Q: The target is a thioesterase domain-containing protein from Mycobacteriales.

Target sequence: MTDPIAVTDAERRLFDDGGRRTDSGYVVSVPVRWSDMDVYQHINHARMVTLLEEARIPWLFYDDKPTVLLRKGCLVADLHVKYQGQIRHDESPISVTMHVERLRAVDFTVGYEVRPRGADLDSKPAVVASTQLVSFDIDTQRPRRMTAEEKAYLASFQRS

Starting minibinder: NEPVNFTKEELEAIFEELAKQPPGEYYEAMYKIFQKDAEFILEEQAKPGGPGFSEDEVKAIFKVAIRYGIMLAQ

The predicted pose of the binder on its target:
Amino acid sequence: MTDPIAVTDAERRLFDDGGRRTDSGYVVSVPVRWSDMDVYQHINHARMVTLLEEARIPWLFYDDKPTVLLRKGCLVADLHVKYQGQIRHDESPISVTMHVERLRAVDFTVGYEVRPRGADLDSKPAVVASTQLVSFDIDTQRPRRMTAEEKAYLASFQRS
Amino acid sequence: NEPVNFTKEELEAIFEELAKQPPGEYYEAMYKIFQKDAEFILEEQAKPGGPGFSEDEVKAIFKVAIRYGIMLAQ
Repeated sequence: MTDPIAVTDAERRLFDDGGRRTDSGYVVSVPVRWSDMDVYQHINHARMVTLLEEARIPWLFYDDKPTVLLRKGCLVADLHVKYQGQIRHDESPISVTMHVERLRAVDFTVGYEVRPRGADLDSKPAVVASTQLVSFDIDTQRPRRMTAEEKAYLASFQRS
Repeated sequence: NEPVNFTKEELEAIFEELAKQPPGEYYEAMYKIFQKDAEFILEEQAKPGGPGFSEDEVKAIFKVAIRYGIMLAQ
């Protein structure tokens, strides 16, 4: 148990928007700002990419996560987004469920399912996406192999 | 799909195929980053007991090199 007077950064985020592990993957709530919407009340494509990046933070990059070093050492190689439905601003915060589609020594691919607030996790996602990420060492500016601890954490989110 | 060892010439061929579409003004920046990435791959392959890389991993590395080279050239 951490010091009861000092709330760790990870504990503080869990109370606010830190997300949680589920059978479907890691689920995070992400607020959508009015400026993220276009005139047709759809989330702008460029803003959707940003929202997906924000969703990864509590899952992978908080100080208590084995993958924290990927926070600044992780670059996007490829991204795919498929829009299957609409999410309106009044359905914020959106629900982003993340899992690992593929995992190798220097790259991994995140799958995303985006749903409006309160949607069942087994309902049809409004947006499906994937991001292929390459691990980097920021000091050498070269790719690096993920550690066994990093790979074990990511592997725990692979679907069977 | 399975990890294999790549020669320097094979790495360059993969990079050159991926680099075809960017304007030529970005090529020098992309190639400089590619050289660092290729050195990493060759060094890791040379380590005792080190596995090789899948072609898809190599492509991911070079896609990042291309994207970052374009960004730095602007």

A: All the structures and binding effects discussed here are computed predictions, not measurements.

Q: What happens when the binder has aspartate in place of Phe40 and arginine in place of Glu57?

A: It is predicted to bind far worse. Originally, Phe40 rests against the target's Val106, Pro143 and Arg144, while Glu57 lies along the target's Arg104 and hydrogen-bonds to its backbone at Ala105 and Val106. The new design has no reliable placement, so either swap could be responsible.

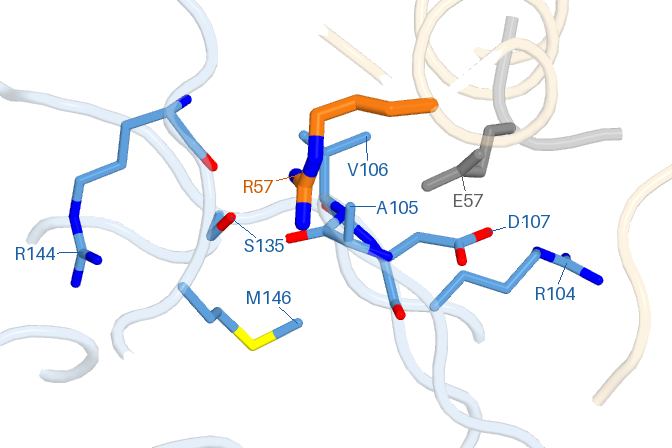
Arginine in place of Glu57 is overlaid on the earlier pose near target Arg104, Ala105 and Val106, with the old side chain gray, the new one orange and target residues blue. Throughout, dashed lines are the polar contacts of just the one model drawn; only those that persist from model to model count as bonds in the text.

Q: And arginine in place of Asp56, with isoleucine in place of Lys63?

A: That design is far inferior by the score. In the starting binder, Asp56 only grazes the target, whereas Lys63 touches the target's Ala77 and forms a salt bridge with its Asp78. Isoleucine cannot make that charge pair, but the new pose is too uncertain to establish a cause.

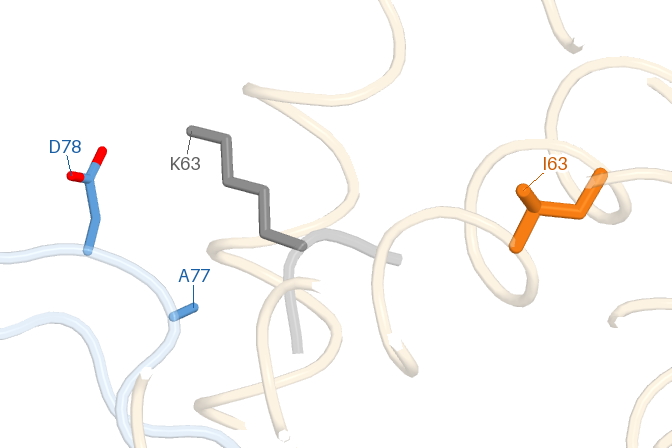
Isoleucine in place of Lys63 is superimposed on the earlier pose beside target Ala77 and Asp78.

Q: Suppose isoleucine in place of Lys63 comes with glutamate in place of Val64?

A: Predicted binding is far worse, with no dependable pose. Val64 normally sits among the target's Leu75, Ala77 and Val134. Burying a charge in that greasy patch is probably costly, though Lys63's salt bridge is removed too.

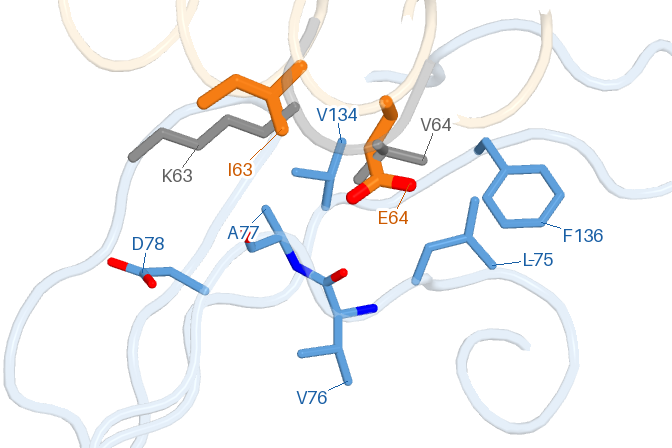
Glutamate in place of Val64 and isoleucine in place of Lys63 appear with target Leu75, Ala77, Asp78 and Val134.

Q: What about valine in place of Ile33 and tryptophan in place of Phe40?

A: This design is predicted to bind better and becomes the current lead. Trp40 keeps phenylalanine's contacts, reaches the target's Arg142 and Arg145, and hydrogen-bonds to its Pro143 backbone. The binder's Glu39 also pairs with target Arg142. Position 33 makes no consistent contact either way, so the contacts point toward the larger ring and its NH donor, although neither swap is tested alone.

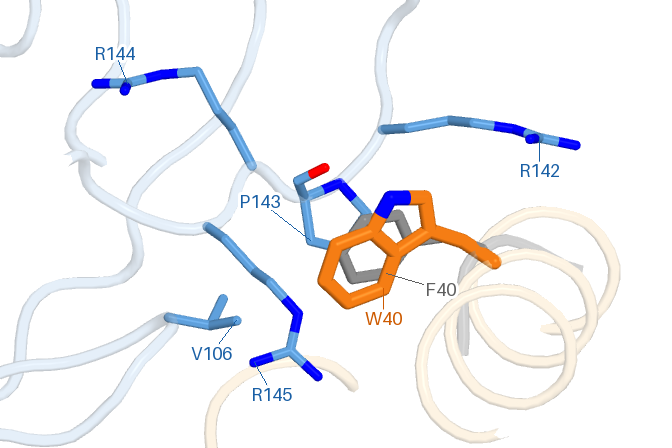
Tryptophan in place of Phe40 is shown with target Val106 and Arg142 through Arg145.

Q: How does that lead fare with valine in place of Glu57?

A: It is predicted to bind far worse and cannot be placed with confidence. Valine's side chain cannot accept hydrogen bonds from the target's Ala105 and Val106 backbone. This suggests that Glu57 is an anchor, despite the like charge of the target's nearby Asp107.

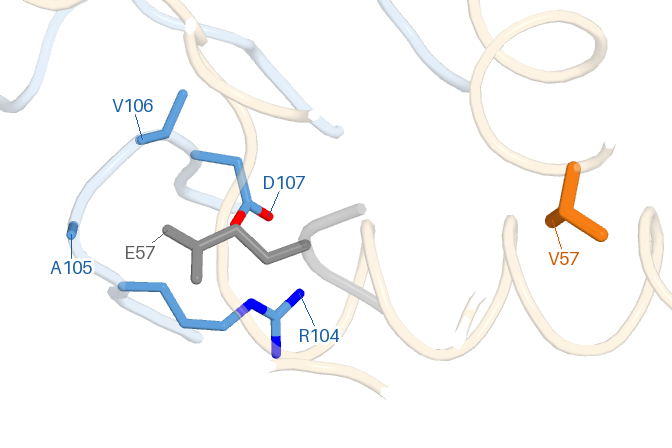
Valine in place of Glu57 is overlaid on the earlier pose beside target Arg104 through Asp107.

Q: What do isoleucine in place of Val64 and threonine in place of Met71 do?

A: By the score, the design is inferior. Ile64 still meets the target's Leu75, Ala77 and Val134 but loses valine's contact with its Phe136, while the previously uninvolved position 71 just brushes target Gln141. The patch may suit the smaller valine, but the two effects are not separated.

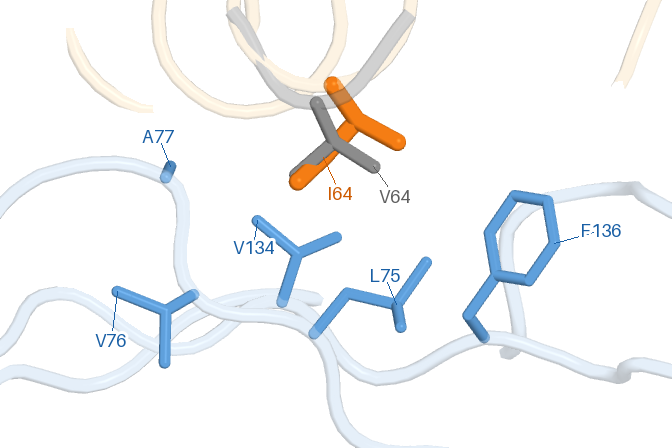
Isoleucine in place of Val64 is drawn among target Leu75, Ala77, Val134 and Phe136.

Q: And phenylalanine in place of Asp37, with histidine in place of Glu57?

A: The pair is predicted to bind worse. Phe37 extends that position's contacts from target Pro143 to Phe136 and Arg142. His57, however, trades glutamate's backbone hydrogen bonds for bonding to the target's Asp107, which may outweigh the added packing.

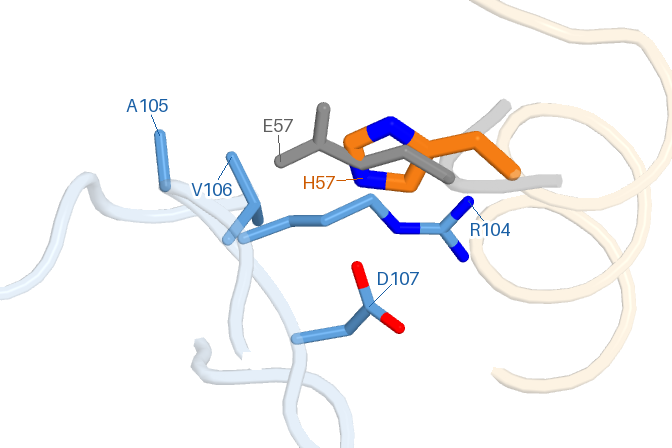
Histidine in place of Glu57 appears beside target Arg104 through Asp107.

Q: What comes of alanine in place of Asp56 and leucine in place of Ile61?

A: The result is far inferior by the score, and its pose is unreliable. In the current lead, Asp56 hardly reaches the target, while Ile61 nestles against the target's Val106 and Pro143. Leucine branches differently and may fit poorly there, though alanine could contribute.

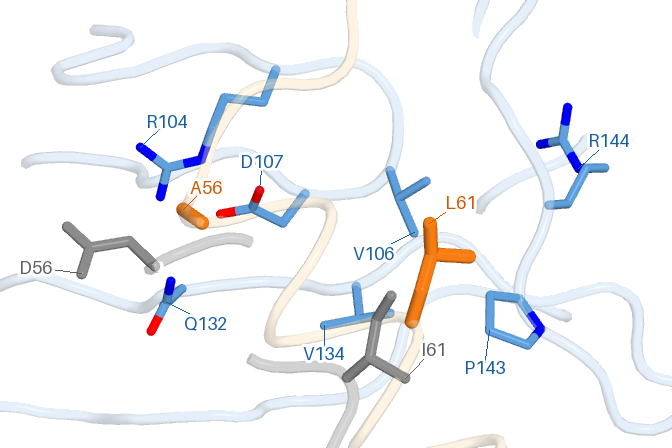
Leucine in place of Ile61 and alanine in place of Asp56 are overlaid on the earlier pose near target Arg104, Val106, Gln132 and Pro143.

Q: How about phenylalanine in place of Trp40 and tryptophan in place of Glu57?

A: This design is predicted to bind far worse. No trustworthy pose emerges, but both swaps remove side chains that hydrogen-bond to the target's backbone, plausibly loosening the hold at its Pro143, Ala105 and Val106 together.

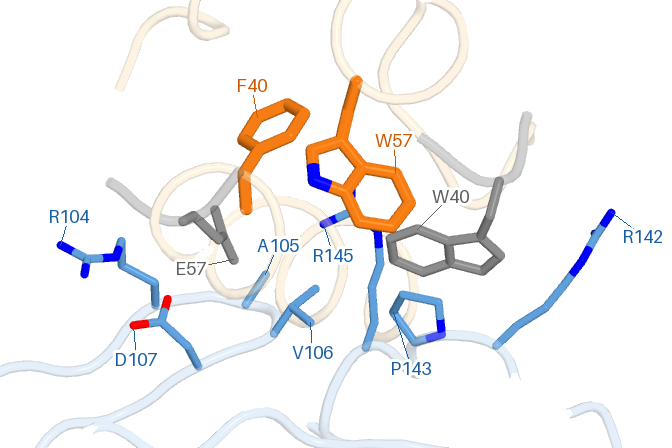
Phenylalanine in place of Trp40 and tryptophan in place of Glu57 are superimposed on the earlier pose near target Ala105, Val106 and Pro143.

Q: What does threonine in place of Lys63 do alone?

A: It leaves the design inferior by the score. Threonine still touches the target's Ala77, but the salt bridge to its Asp78 disappears, as does the one between binder Glu39 and target Arg142. Those lost charge pairs may explain the drop.

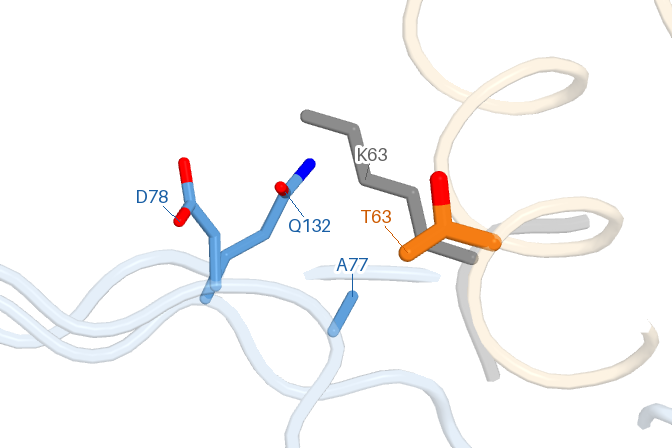
Threonine in place of Lys63 is shown with target Ala77, Asp78 and Gln132.

Q: And serine in place of Asp37?

A: It is predicted to bind far better, so Ser37 joins Val33 and Trp40 in the current lead. Both aspartate and serine touch the target's Pro143, leaving the local contacts uninformative. Elsewhere, the binder's Tyr68 settles against target Phe136, Ile138 and Gln141, while some contacts with the target's arginines lapse. A small neutral residue may be easier to bury than a carboxylate.

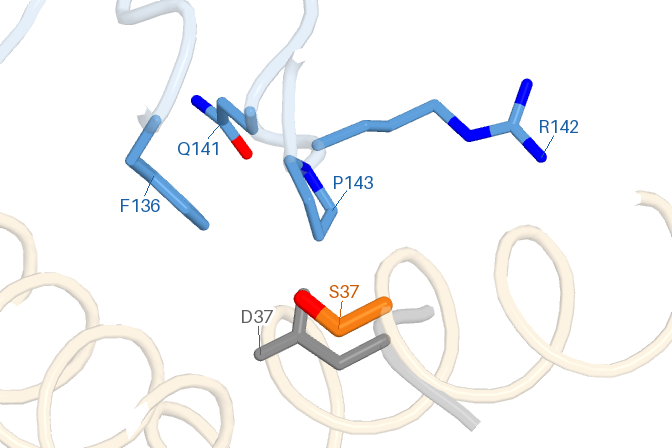
Serine in place of Asp37 appears with target Phe136, Gln141, Arg142 and Pro143.

Q: From there, what about glutamine in place of Val33 and glutamate in place of Asp56?

A: Predicted binding is worse. Gln33 turns a glancing contact with the target's Gln141 into a hydrogen bond, but Glu56 loses aspartate's salt bridge to target Arg102, and binder Tyr68 leaves target Ile138. Side-chain length may matter at position 56 even when the charge is kept.

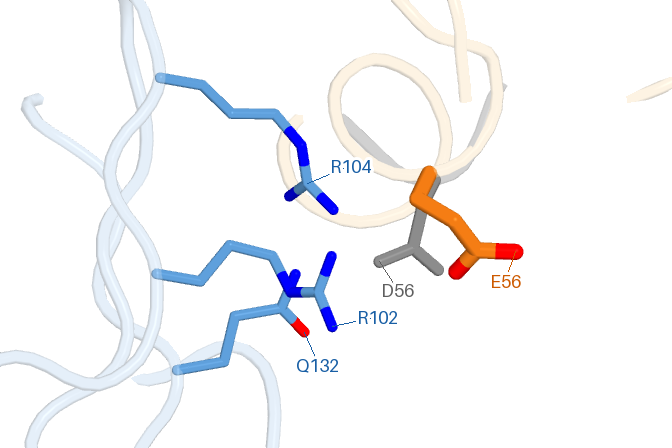
Glutamate in place of Asp56 is drawn with target Arg102, Arg104 and Gln132.

Q: How do aspartate in place of Glu57 and valine in place of Ile61 fare?

A: Together they are far inferior by the score. Val61 retains isoleucine's partners, the target's Val106 and Pro143. Asp57 gains a salt bridge to target Arg104 but loses the backbone hydrogen bonds, presumably because it is too short. Thinner packing from valine could add to the cost.

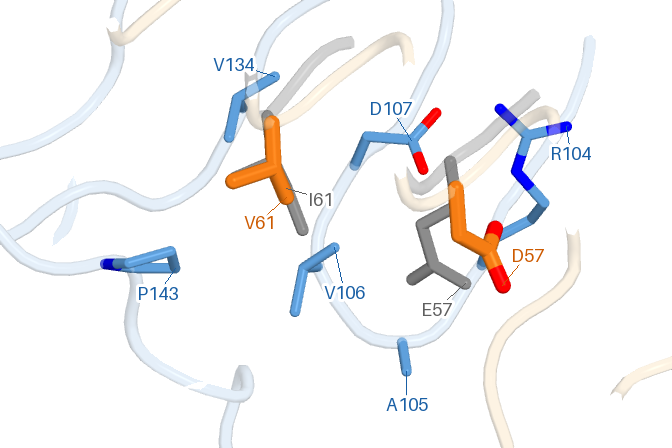
Aspartate in place of Glu57 and valine in place of Ile61 appear with target Arg104, Ala105, Val106 and Pro143.

Q: What happens with glutamate in place of Gly50 and alanine in place of Ser54, both in the binder's loop?

A: This design is superior by the score, and both swaps enter the current lead. Where glycine had no lasting contact, Glu50 forms a salt bridge with the target's Arg145. Ala54 leans on target Arg104, which serine only skimmed. Either the charge pairing or the closer packing could help.

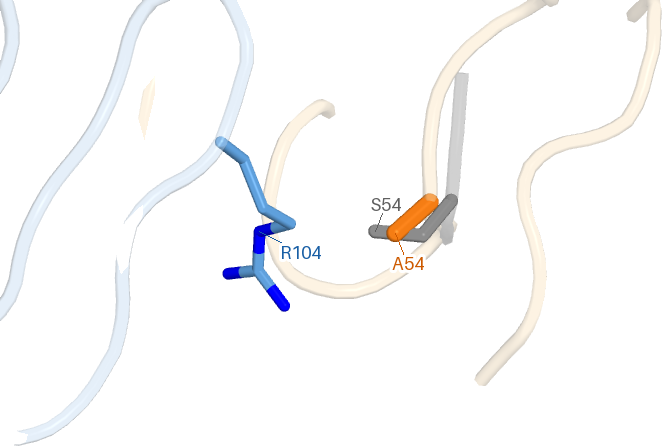
Alanine in place of Ser54 is shown beside target Arg104.

Q: And glutamine in place of Arg67?

A: Predicted binding is about the same, and the current lead keeps arginine. Both side chains hydrogen-bond to the backbone of the target's Val76, suggesting that a donor is sufficient here without a positive charge.

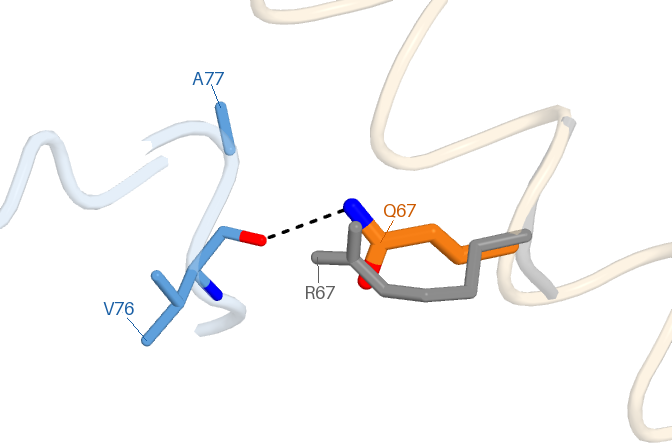
Glutamine in place of Arg67 appears beside target Val76 and Ala77.

Q: What about tryptophan in place of Glu50 and tyrosine in place of Glu57?

A: The design is predicted to bind far worse. Trp50 lies against the target's Arg145 without the salt bridge, and Tyr57 touches target Arg104, Val106 and Asp107 without the backbone hydrogen bonds. The binder also shifts position. Aromatic bulk seems a poor substitute for these polar interactions.

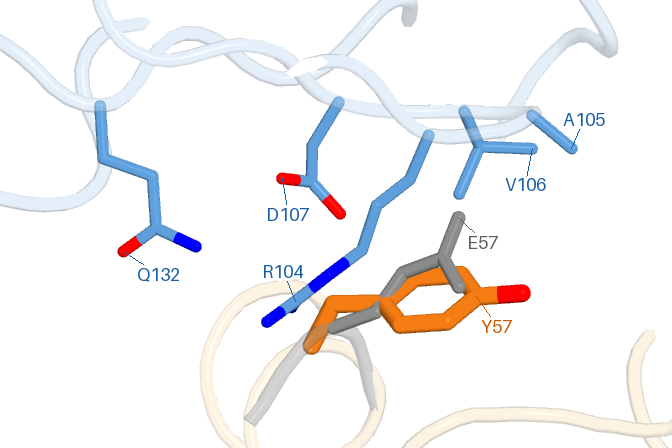
Tyrosine in place of Glu57 is drawn with target Arg104 through Asp107 and Gln132.

Q: Suppose there is phenylalanine in place of Trp40 and alanine in place of Glu44?

A: That is inferior by the score. Phe40 loses tryptophan's contact with the target's Arg142 and its hydrogen bond to target Pro143, while Ala44 gives up a salt bridge to target Arg145. Binder Glu57 also loses its bond to target Ala105, so several losses may contribute.

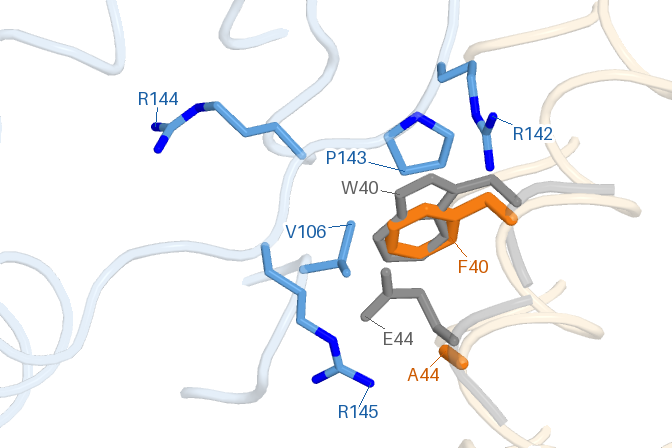
Phenylalanine in place of Trp40 and alanine in place of Glu44 appear with target Val106 and Arg142 through Arg145.

Q: And serine in place of Lys36, with phenylalanine in place of Trp40?

A: This combination is predicted to bind far worse. Lys36 hydrogen-bonds to the target's Gln141, and serine bonds to that residue's backbone. Phe40 keeps the ring's packing partners but lacks the hydrogen bond to target Pro143. That loss probably matters, though the contacts do not readily explain so large a drop.

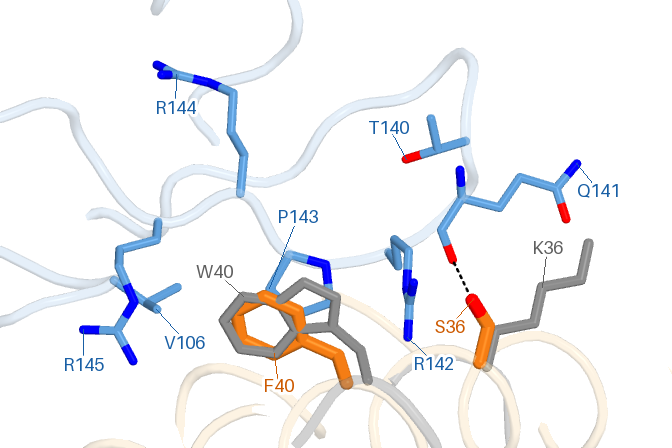
Phenylalanine in place of Trp40 and serine in place of Lys36 are shown with target Val106, Gln141, Pro143 and Arg145.

Q: What does isoleucine in place of Ala60 do?

A: It is predicted to bind worse. Isoleucine keeps alanine's contact with the target's Gln132 and reaches its Asp107. However, binder Ser37 leaves target Pro143, binder Ala54 leaves target Arg104, and binder Glu57 loses its bond to target Ala105. The extra bulk may wedge the surfaces apart.

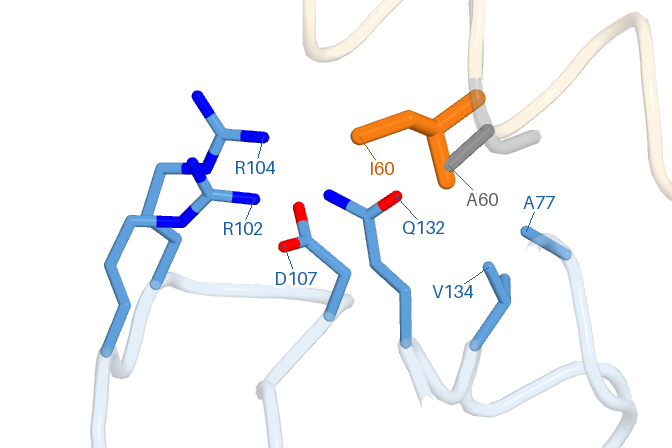
Isoleucine in place of Ala60 is drawn with target Arg104, Asp107 and Gln132.

Q: Which design is best overall?

A: It is the current lead, carrying Val33, Ser37, Trp40, Glu50 and Ala54. It is predicted to bind far better than the starting binder, and its interface is modelled with confidence.

Its sequence: NEPVNFTKEELEAIFEELAKQPPGEYYEAMYKVFQKSAEWILEEQAKPGEPGFAEDEVKAIFKVAIRYGIMLAQ

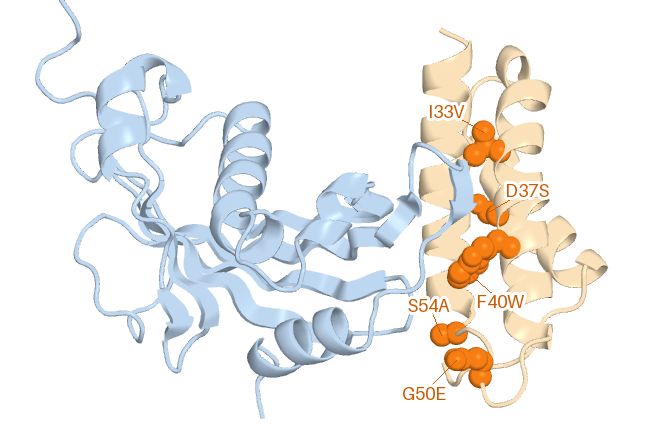
The whole final complex shows the target in pale blue and the binder in pale orange, with side chains that differ from the start as orange spheres.

Q: What does this target want from a binder?

A: The predictions favor hydrogen bonds to the target's exposed loop backbone: from binder Trp40 to target Pro143, and between binder Glu57 and target Ala105 and Val106. Every design replacing either residue fares worse, although only valine in place of Glu57 is tested alone.

They also favor close hydrophobic packing, with binder Ile61 on target Val106 and Pro143, binder Val64 in the patch around target Leu75 and Val134, and binder Tyr68 against target Phe136 and Ile138. Small side chains suit the binder at Ser37 and Ala60, and its Ala54 fits against target Arg104.

Around this core, the binder's acidic Glu43, Glu44, Glu50 and Asp56 meet the target's arginines. Binder position 67 accepts arginine or glutamine as a donor. Position 63 prefers lysine to threonine, although its salt bridge is absent from the final model.

The predictions argue against aspartate at binder position 37 and bulk at 60 and, less certainly because the swaps come in pairs, against charge or added size at 64 and reshaping 56 or 61. Above all, they discourage giving up the backbone hydrogen bonds for extra packing or a new salt bridge.